Interviewer: What is the target, and where does the binder sit?

Designer: It is a halobacterial output domain-containing protein from Actinomycetes, possibly a single domain of it. The binder, a nanobody, is modelled against a helix and neighbouring strands joined by a loop. Every structure and binding outcome here is computed rather than measured.

Interviewer: The target sequence is: MDGYEDRAHLEWWANRSTCLARIPVRLRQAAVPDDRAWDAVVSAPLDSGAREDMQFLIEASPYFTLRFADDSVNEVEVERSGDGSRLRLSAVPET

The starting nanobody is: QVQLVESGGGLVQPGGSLRLSCVASGFSLSSSDPKLMGWFRQAPGKEREGLSLILILGGGLTSYSDSVKGRFTISRDNAKNTVYLQMNSLKPEDTAVYYCVALVRVSGKYREYWGQGTQVTVSS

The predicted pose of the binder on its target:
Amino acid sequence: MDGYEDRAHLEWWANRSTCLARIPVRLRQAAVPDDRAWDAVVSAPLDSGAREDMQFLIEASPYFTLRFADDSVNEVEVERSGDGSRLRLSAVPET
Amino acid sequence: QVQLVESGGGLVQPGGSLRLSCVASGFSLSSSDPKLMGWFRQAPGKEREGLSLILILGGGLTSYSDSVKGRFTISRDNAKNTVYLQMNSLKPEDTAVYYCVALVRVSGKYREYWGQGTQVTVSS
């Protein structure tokens, strides 16, 4: 195993009714013990156009909906990490 | 300086079709700068509803709300600096003012611009 066992999707919602991206990812808990963070890998390779789109989305709003296989969700802040296809996800506090 | 001008609205019977146009000025759809453009609508007494978006960048992502998916199509013509909304199978519930919107980078910041709106009325 590569440590990325859980399947999920990252969703970028521009507003309440339009989701511009739904990106399949595989998850693992972040290396530092933190129950509020995950490392993620995009499940399929991104071509250069898809990488540009992803960068725009993160720059426009780094907040995504993380949707797990059981349809539960967390709001997360997304950062690009390491070697291009990796992401760091941090749960957003609910208030 | 940035302006969006919608056209193509009007009165149409249920089941009919209309094509809306949004002509942009003050920026170019052909530029390498990323732009997010699309369409919202607002019926009297209701909240503004996002309908469709297109990311004008290499990959060209598009999105549709569930309320219009399969019936409406967003497209663009960079040479005419125009974004379109093709609306098919129109219903009375589609009656609203339709607005073009753009998220554009100006002076290092993303700014949101709206057109004046165009009325679409679906009535027998």
């Amino acid at each position: 195993m590569d440590g990325y066992e859980d399947r999920a999707h990252l969703e970028w919602w521009a507003n309440r009714s339009t989701c511009l991206a739904r990106i399949p990812v595989r998850l693992r808990q972040a290396a530092v013990p933190d129950d509020r963070a995950w490392d993620a890998v995009v499940s399929a390779p991104l071509d250069s156009g898809a990488r540009e789109d992803m960068q725009f989305l993160i720059e426009a709003s780094p907040y995504f909906t993380l949707r797990f296989a059981d349809d539960s969700v967390n709001e997360v802040e997304v950062e690009r990490s390491g070697d291009g296809s990796r992401l760091r996800l941090s749960a957003v506090p609910e208030t | 300086q940035v302006q969006l001008v919608e056209s193509g609205g009007g009165l149409v019977q249920p089941g009919g079709s209309l094509r809306l146009s949004c002509v942009a000025s003050g920026f170019s759809l052909s530029s390498s700068d990323p732009k997010l453009m699309g369409w919202f609508r607002q019926a009297p007494g209701k909240e503004r509803e996002g309908l469709s978006l297109i990311l004008i960048l290499g990959g060209g992502l598009t999105s549709y709300s569930d309320s219009v998916k399969g019936r409406f199509t967003i497209s663009r013509d960079n040479a005419k600096n125009t974004v379109y909304l093709q609306m098919n199978s129109l219903k009375p519930e589609d009656t609203a003012v339709y607005y073009c919107v753009a998220l554009v980078r100006v002076s290092g910041k993303y700014r949101e611009y709206w057109g004046q709106g165009t009325q679409v009325t679906v009535s027998s």

With each chain numbered sequentially, rather than by an antibody scheme, what does the binder change p.Pro34Leu do?

Designer: It is predicted to impair binding severely. Pro34, in CDR1, rests against Phe56 on the target helix. The leucine variant has no reliable pose, perhaps because this spot suits a compact, rigid ring.

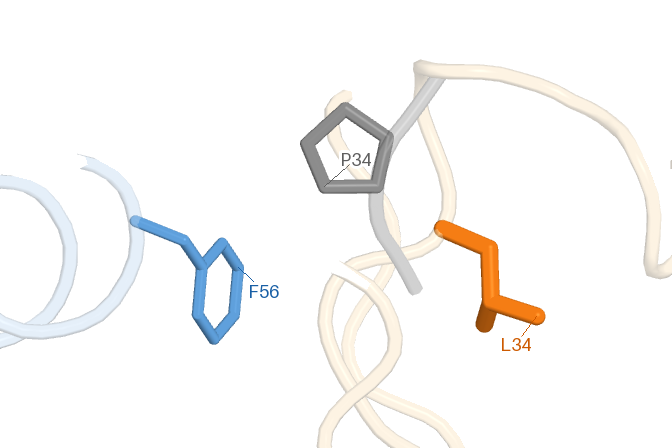
p.Pro34Leu, overlaid on the earlier pose beside target Phe56, with the old side chain gray, the new one orange and the target blue. Throughout, dashed lines are the polar contacts of just the one model drawn; the text goes by what most predictions agree on, which may be fewer bonds.

Interviewer: What about p.Leu53Thr with p.Gly59Tyr, both in CDR2?

Designer: That variant scores far below the start. Binder Leu53 skims the target strands, while the Gly59 backbone hydrogen-bonds to target Asp53. Afterwards the binder cannot be placed with confidence, and neither change can be blamed alone.

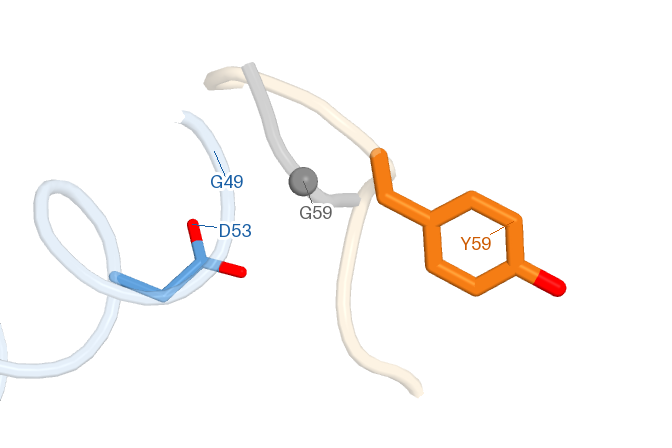
p.Gly59Tyr, overlaid on the earlier pose near target Gly49 and Asp53.

Interviewer: And p.Gly58Leu with p.Tyr110Asp?

Designer: A large predicted loss. Binder Gly58 grazes target Gly49 and Glu52, and Tyr110, in CDR3, lies against target Phe56. The new pose is uncertain. Crowding in CDR2 or a charge beside the target's aromatic ring could be responsible.

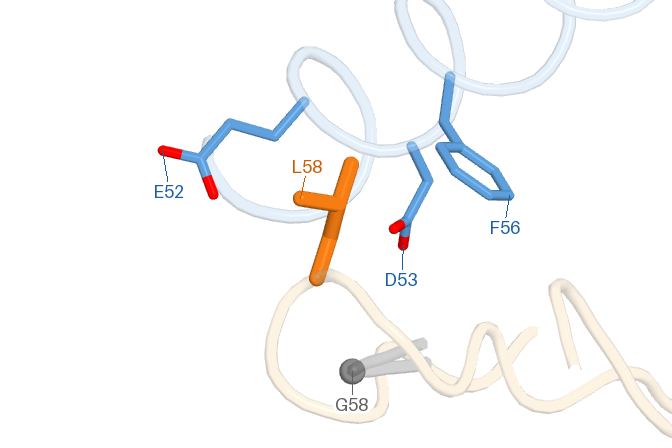
p.Gly58Leu with target Glu52, Asp53 and Phe56.

Interviewer: How does p.Leu103Ala with p.Tyr110Leu fare?

Designer: The calculation disfavors it. Binder Leu103 lightly touches target Phe56 and Ala60, so both changes trim CDR3 side chains facing the helix. That may cost packing, though there is no dependable pose to check.

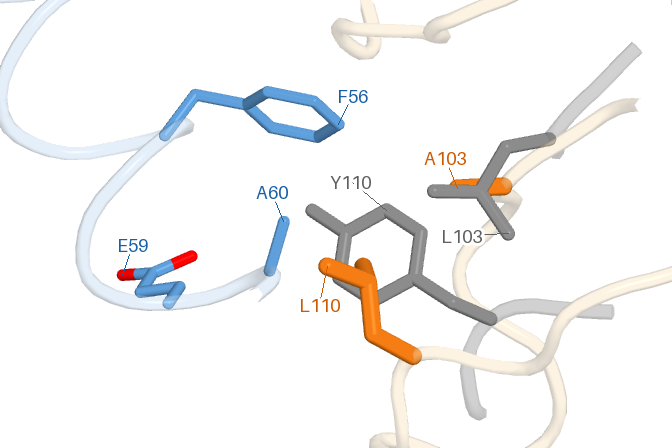
p.Tyr110Leu and p.Leu103Ala with target Phe56, Glu59 and Ala60.

Interviewer: What happens with p.Leu57Asn?

Designer: It is predicted to improve binding and becomes the current lead. In CDR2, Leu57 leans on target Glu52, whereas asparagine keeps no consistent contact. A greasy side chain may be a poor neighbour for that acidic residue.

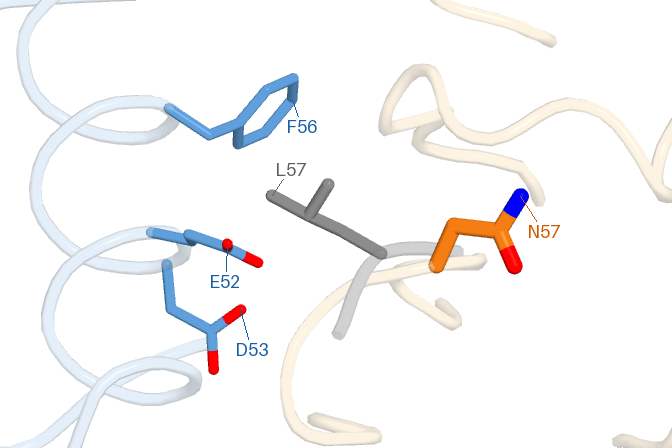
p.Leu57Asn with target Glu52, Asp53 and Phe56.

Interviewer: On that lead, what about p.Leu36Arg with p.Arg105His?

Designer: The pair is predicted to bind far more weakly. Leu36, in CDR1, nestles among target Trp12, Leu20 and Phe56, and Arg105, in CDR3, forms a salt bridge with target Glu59. No trustworthy pose remains. Burying a charge and disrupting the bridge are both plausible costs.

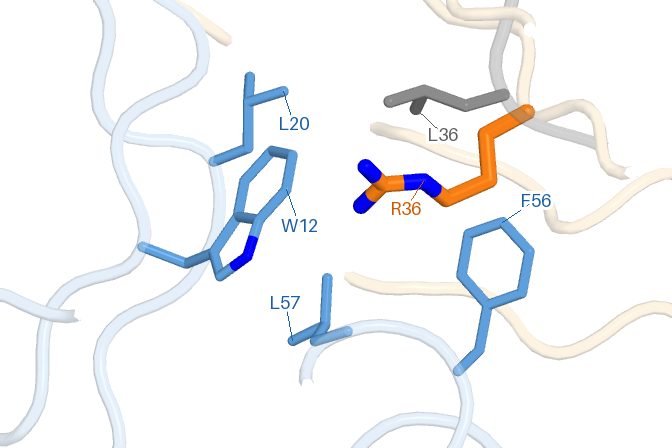
p.Leu36Arg with target Trp12, Leu20, Phe56 and Leu57.

Interviewer: And p.Gly59Thr with p.Tyr110Phe?

Designer: A predicted gain, and both changes are carried forward. Binder Thr59 keeps the backbone hydrogen bond to target Asp53, adds a side-chain bond to it, and packs against target Gly49, Ala50 and Asp53. Binder Phe110 retains tyrosine's contacts with target Phe56 and Glu59 and also reaches Ala60. Either change could contribute.

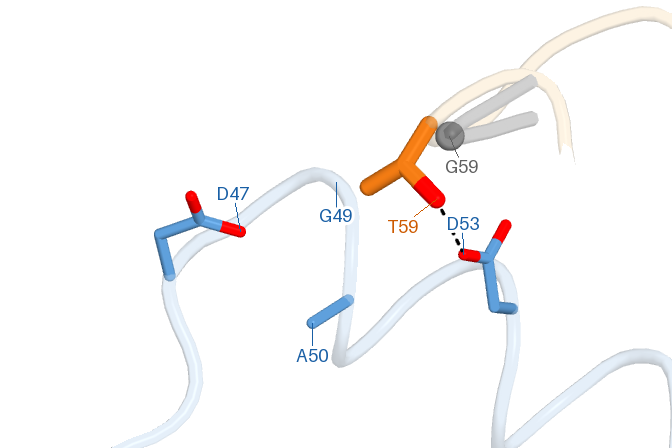
p.Gly59Thr with target Asp47, Gly49, Ala50 and Asp53.

Interviewer: What does p.Asn57Gly do?

Designer: It scores above the current lead and replaces it. Both residues only brush target Asp53, and binder Leu55 stops packing against that aspartate, so contacts do not explain the gain. Glycine may let CDR2 bend more comfortably than leucine or asparagine does.

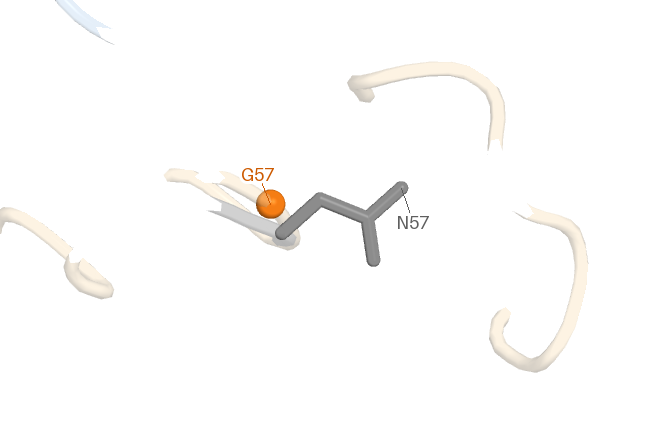
p.Asn57Gly, with no target residue near enough to draw.

Interviewer: How about p.Thr59Leu?

Designer: It is strongly disfavored. Leucine keeps the backbone bond to target Asp53 and touches Ala50, but has no hydroxyl to offer the aspartate. Elsewhere, binder Phe40 loses contact with target Asn15, and binder Gly50 and Gly58 lose their backbone bonds to target Ser17 and Glu52, respectively.

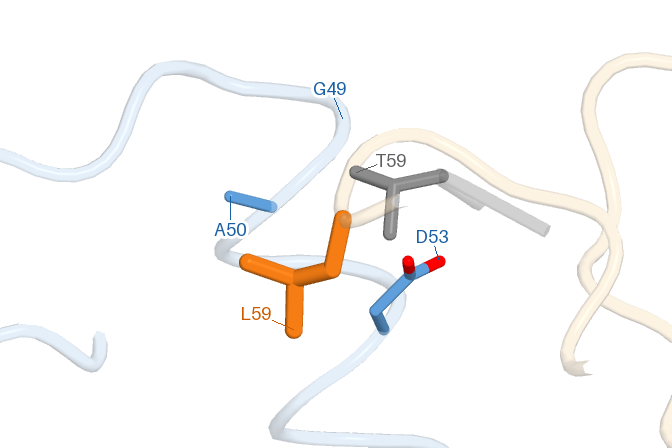
p.Thr59Leu with target Gly49, Ala50 and Asp53.

Interviewer: And p.Thr59His?

Designer: It scores below the current lead. Histidine hydrogen-bonds to target Asp47 and the Ala50 backbone, but holds Asp53 only through its own backbone. The new partners apparently do not replace threonine's fit against the aspartate.

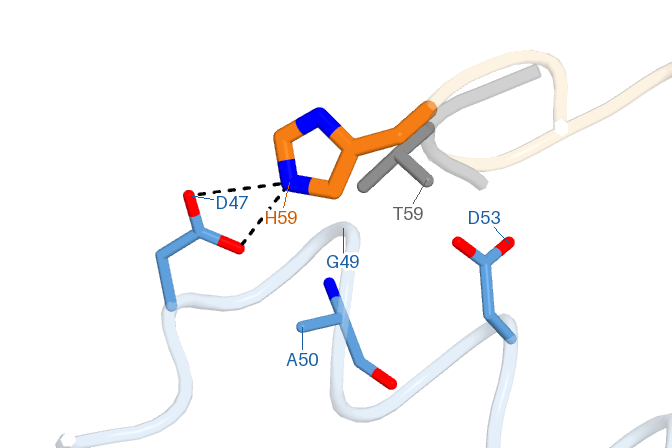
p.Thr59His with target Asp47, Gly49, Ala50 and Asp53.

Interviewer: What about p.Leu55Tyr with p.Gly57Asn?

Designer: Together they bring a large predicted loss. Leu55, in CDR2, sits against target Phe56, while binder Gly57 hardly meets the target. The variant has no settled pose. Asparagine already scores below glycine here, and tyrosine may add crowding, but its share is unknown.

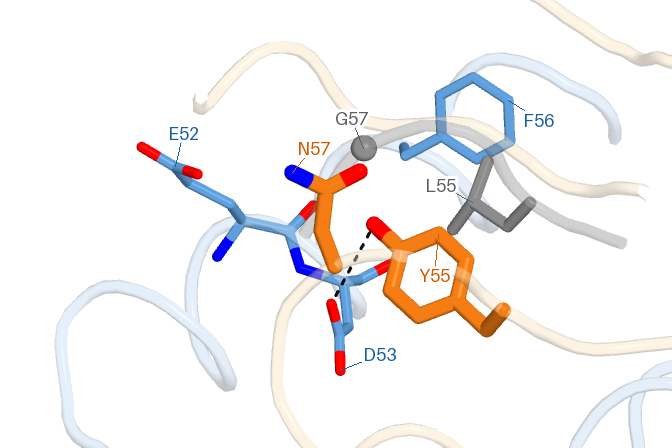
p.Leu55Tyr and p.Gly57Asn with target Glu52, Asp53 and Phe56.

Interviewer: What happens with p.Thr59Gly?

Designer: It is predicted to bind much more weakly. Glycine makes backbone bonds to target Gly49 and Asp53, but threonine's packing and side-chain bond disappear, as does the bond from binder Gly58 to target Glu52. Because binder Phe110 stays, this variant shows that Thr59 matters to the prediction in its own right.

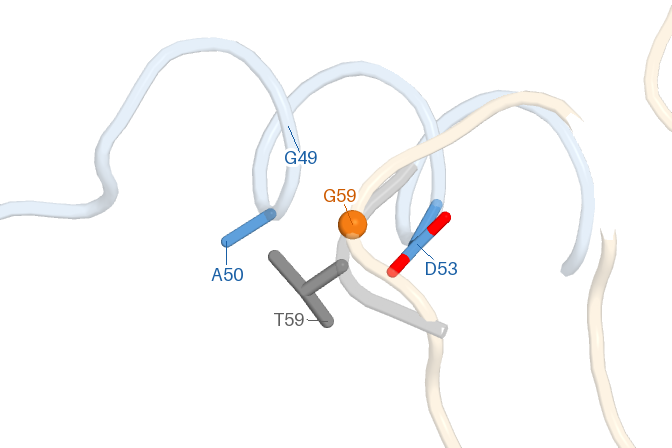
p.Thr59Gly with target Gly49, Ala50 and Asp53.

Interviewer: And p.Thr62Tyr?

Designer: It scores about level with the current lead, which keeps Thr62. This CDR2 residue only grazes target Leu20, and tyrosine only grazes Cys19 and Leu20. Such a marginal position probably has room to spare.

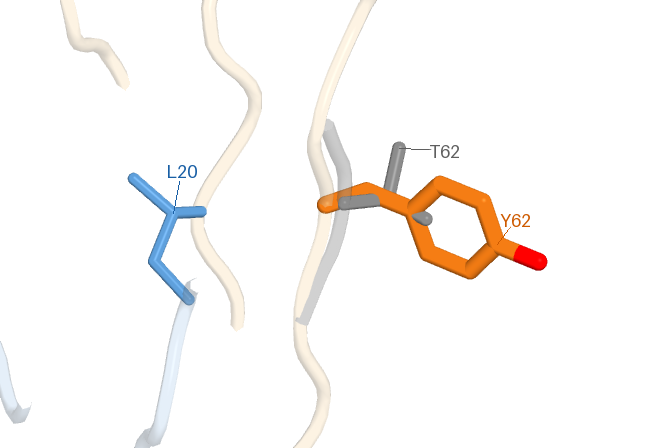
p.Thr62Tyr with target Leu20.

Interviewer: How does p.Leu61Ile fare?

Designer: It scores far below the current lead. Leu61, in CDR2, spans target Leu20 on a strand and Asp53 on the helix. Isoleucine keeps only Leu20, and binder Gly58 loses its bond to target Glu52. Since the side chains are isomers, the point of branching seems to matter.

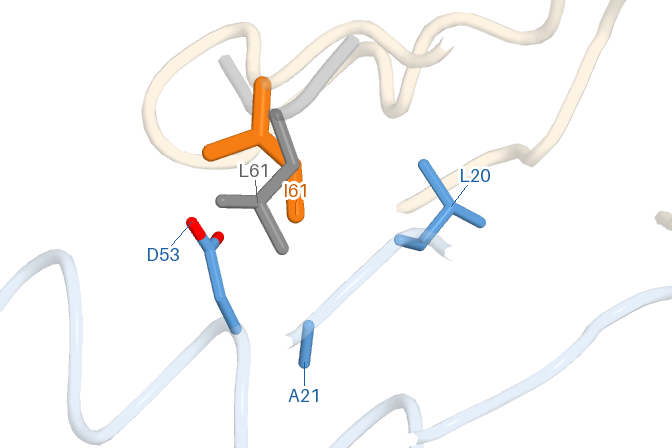
p.Leu61Ile with target Leu20, Ala21 and Asp53.

Interviewer: What does p.Arg105Tyr do?

Designer: It is predicted to impair binding sharply. The salt bridge to target Glu59 disappears, and tyrosine finds no lasting contact. That suggests a positive charge is valuable opposite this part of the helix.

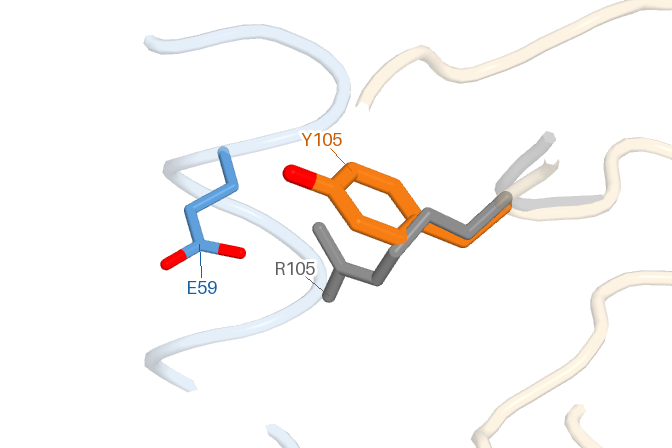
p.Arg105Tyr with target Glu59.

Interviewer: And p.Leu36Glu?

Designer: A predicted loss. Glutamate touches target Trp12, Leu20 and Phe56, just as leucine does. The likely cost is taking a charged group out of water and surrounding it with nonpolar side chains.

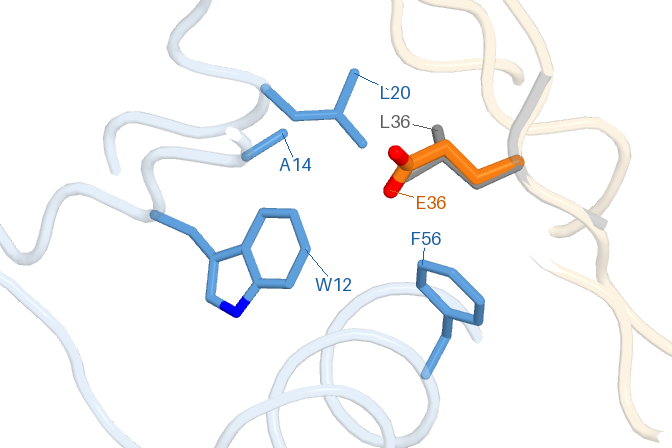
p.Leu36Glu with target Trp12, Ala14, Leu20 and Phe56.

Interviewer: What about p.Thr59Gln?

Designer: It is disfavored by the calculation. Glutamine preserves threonine's packing and hydrogen bonding with target Asp53, yet binder Gly58 loses its bond to target Glu52. The longer, more flexible side chain may make those contacts at some expense to the loop's fit.

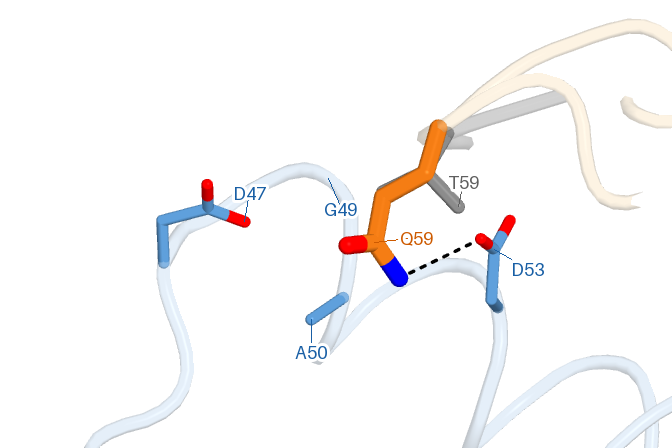
p.Thr59Gln with target Asp47, Gly49, Ala50 and Asp53.

Interviewer: And p.Pro34Val?

Designer: It is predicted to bind more weakly. Valine still meets target Phe56, but binder Leu36 loses target Leu20, and binder Gly58 its bond to target Glu52. Proline may hold CDR1 in a shape that neither valine nor leucine maintains.

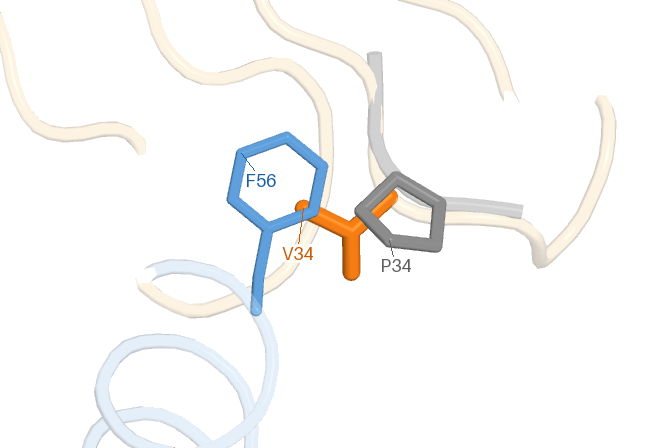
p.Pro34Val with target Phe56.

Interviewer: Which design ranks highest overall?

Designer: The one carrying p.Leu57Gly, p.Gly59Thr and p.Tyr110Phe. It scores far above the start and has a confidently predicted interface. Its sequence is: QVQLVESGGGLVQPGGSLRLSCVASGFSLSSSDPKLMGWFRQAPGKEREGLSLILIGGTGLTSYSDSVKGRFTISRDNAKNTVYLQMNSLKPEDTAVYYCVALVRVSGKFREYWGQGTQVTVSS

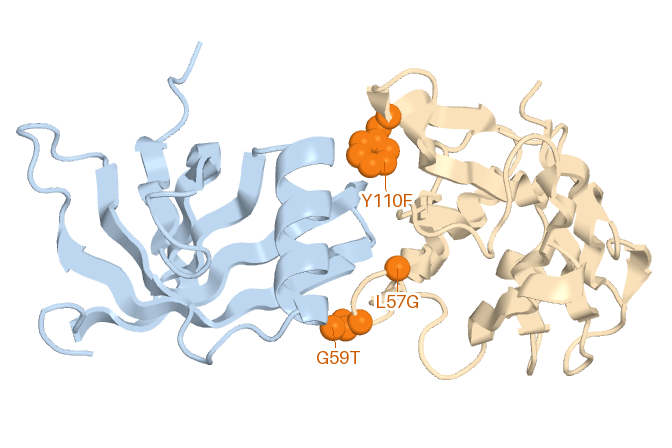
The final complex, with the target pale blue, the binder pale orange and side chains differing from the start as orange spheres.

Interviewer: What does this target want from a binder?

Designer: The predictions favor nonpolar cover for target Phe56, supplied by binder Pro34, Leu36, Leu55 and Phe110, although phenylalanine's advantage over tyrosine is never isolated. They favor leucine at binder positions 36 and 61, each linking the target's strands to its helix.

For the helix's acidic residues, they favor well-placed polar partners: the short hydroxyl side chain of binder Thr59 for target Asp53, binder Arg105 for target Glu59, and the binder Gly58 backbone for target Glu52, with glycine next door at 57. In the framework, Phe40, Gly50, Ser63 and Ser65 meet the target's strands and loop, though no variant probes them.

They disfavor charge at binder position 36, isoleucine at 61, and giving up Pro34 or Arg105. At binder position 59, longer polar side chains score below threonine, and glycine or leucine far below it.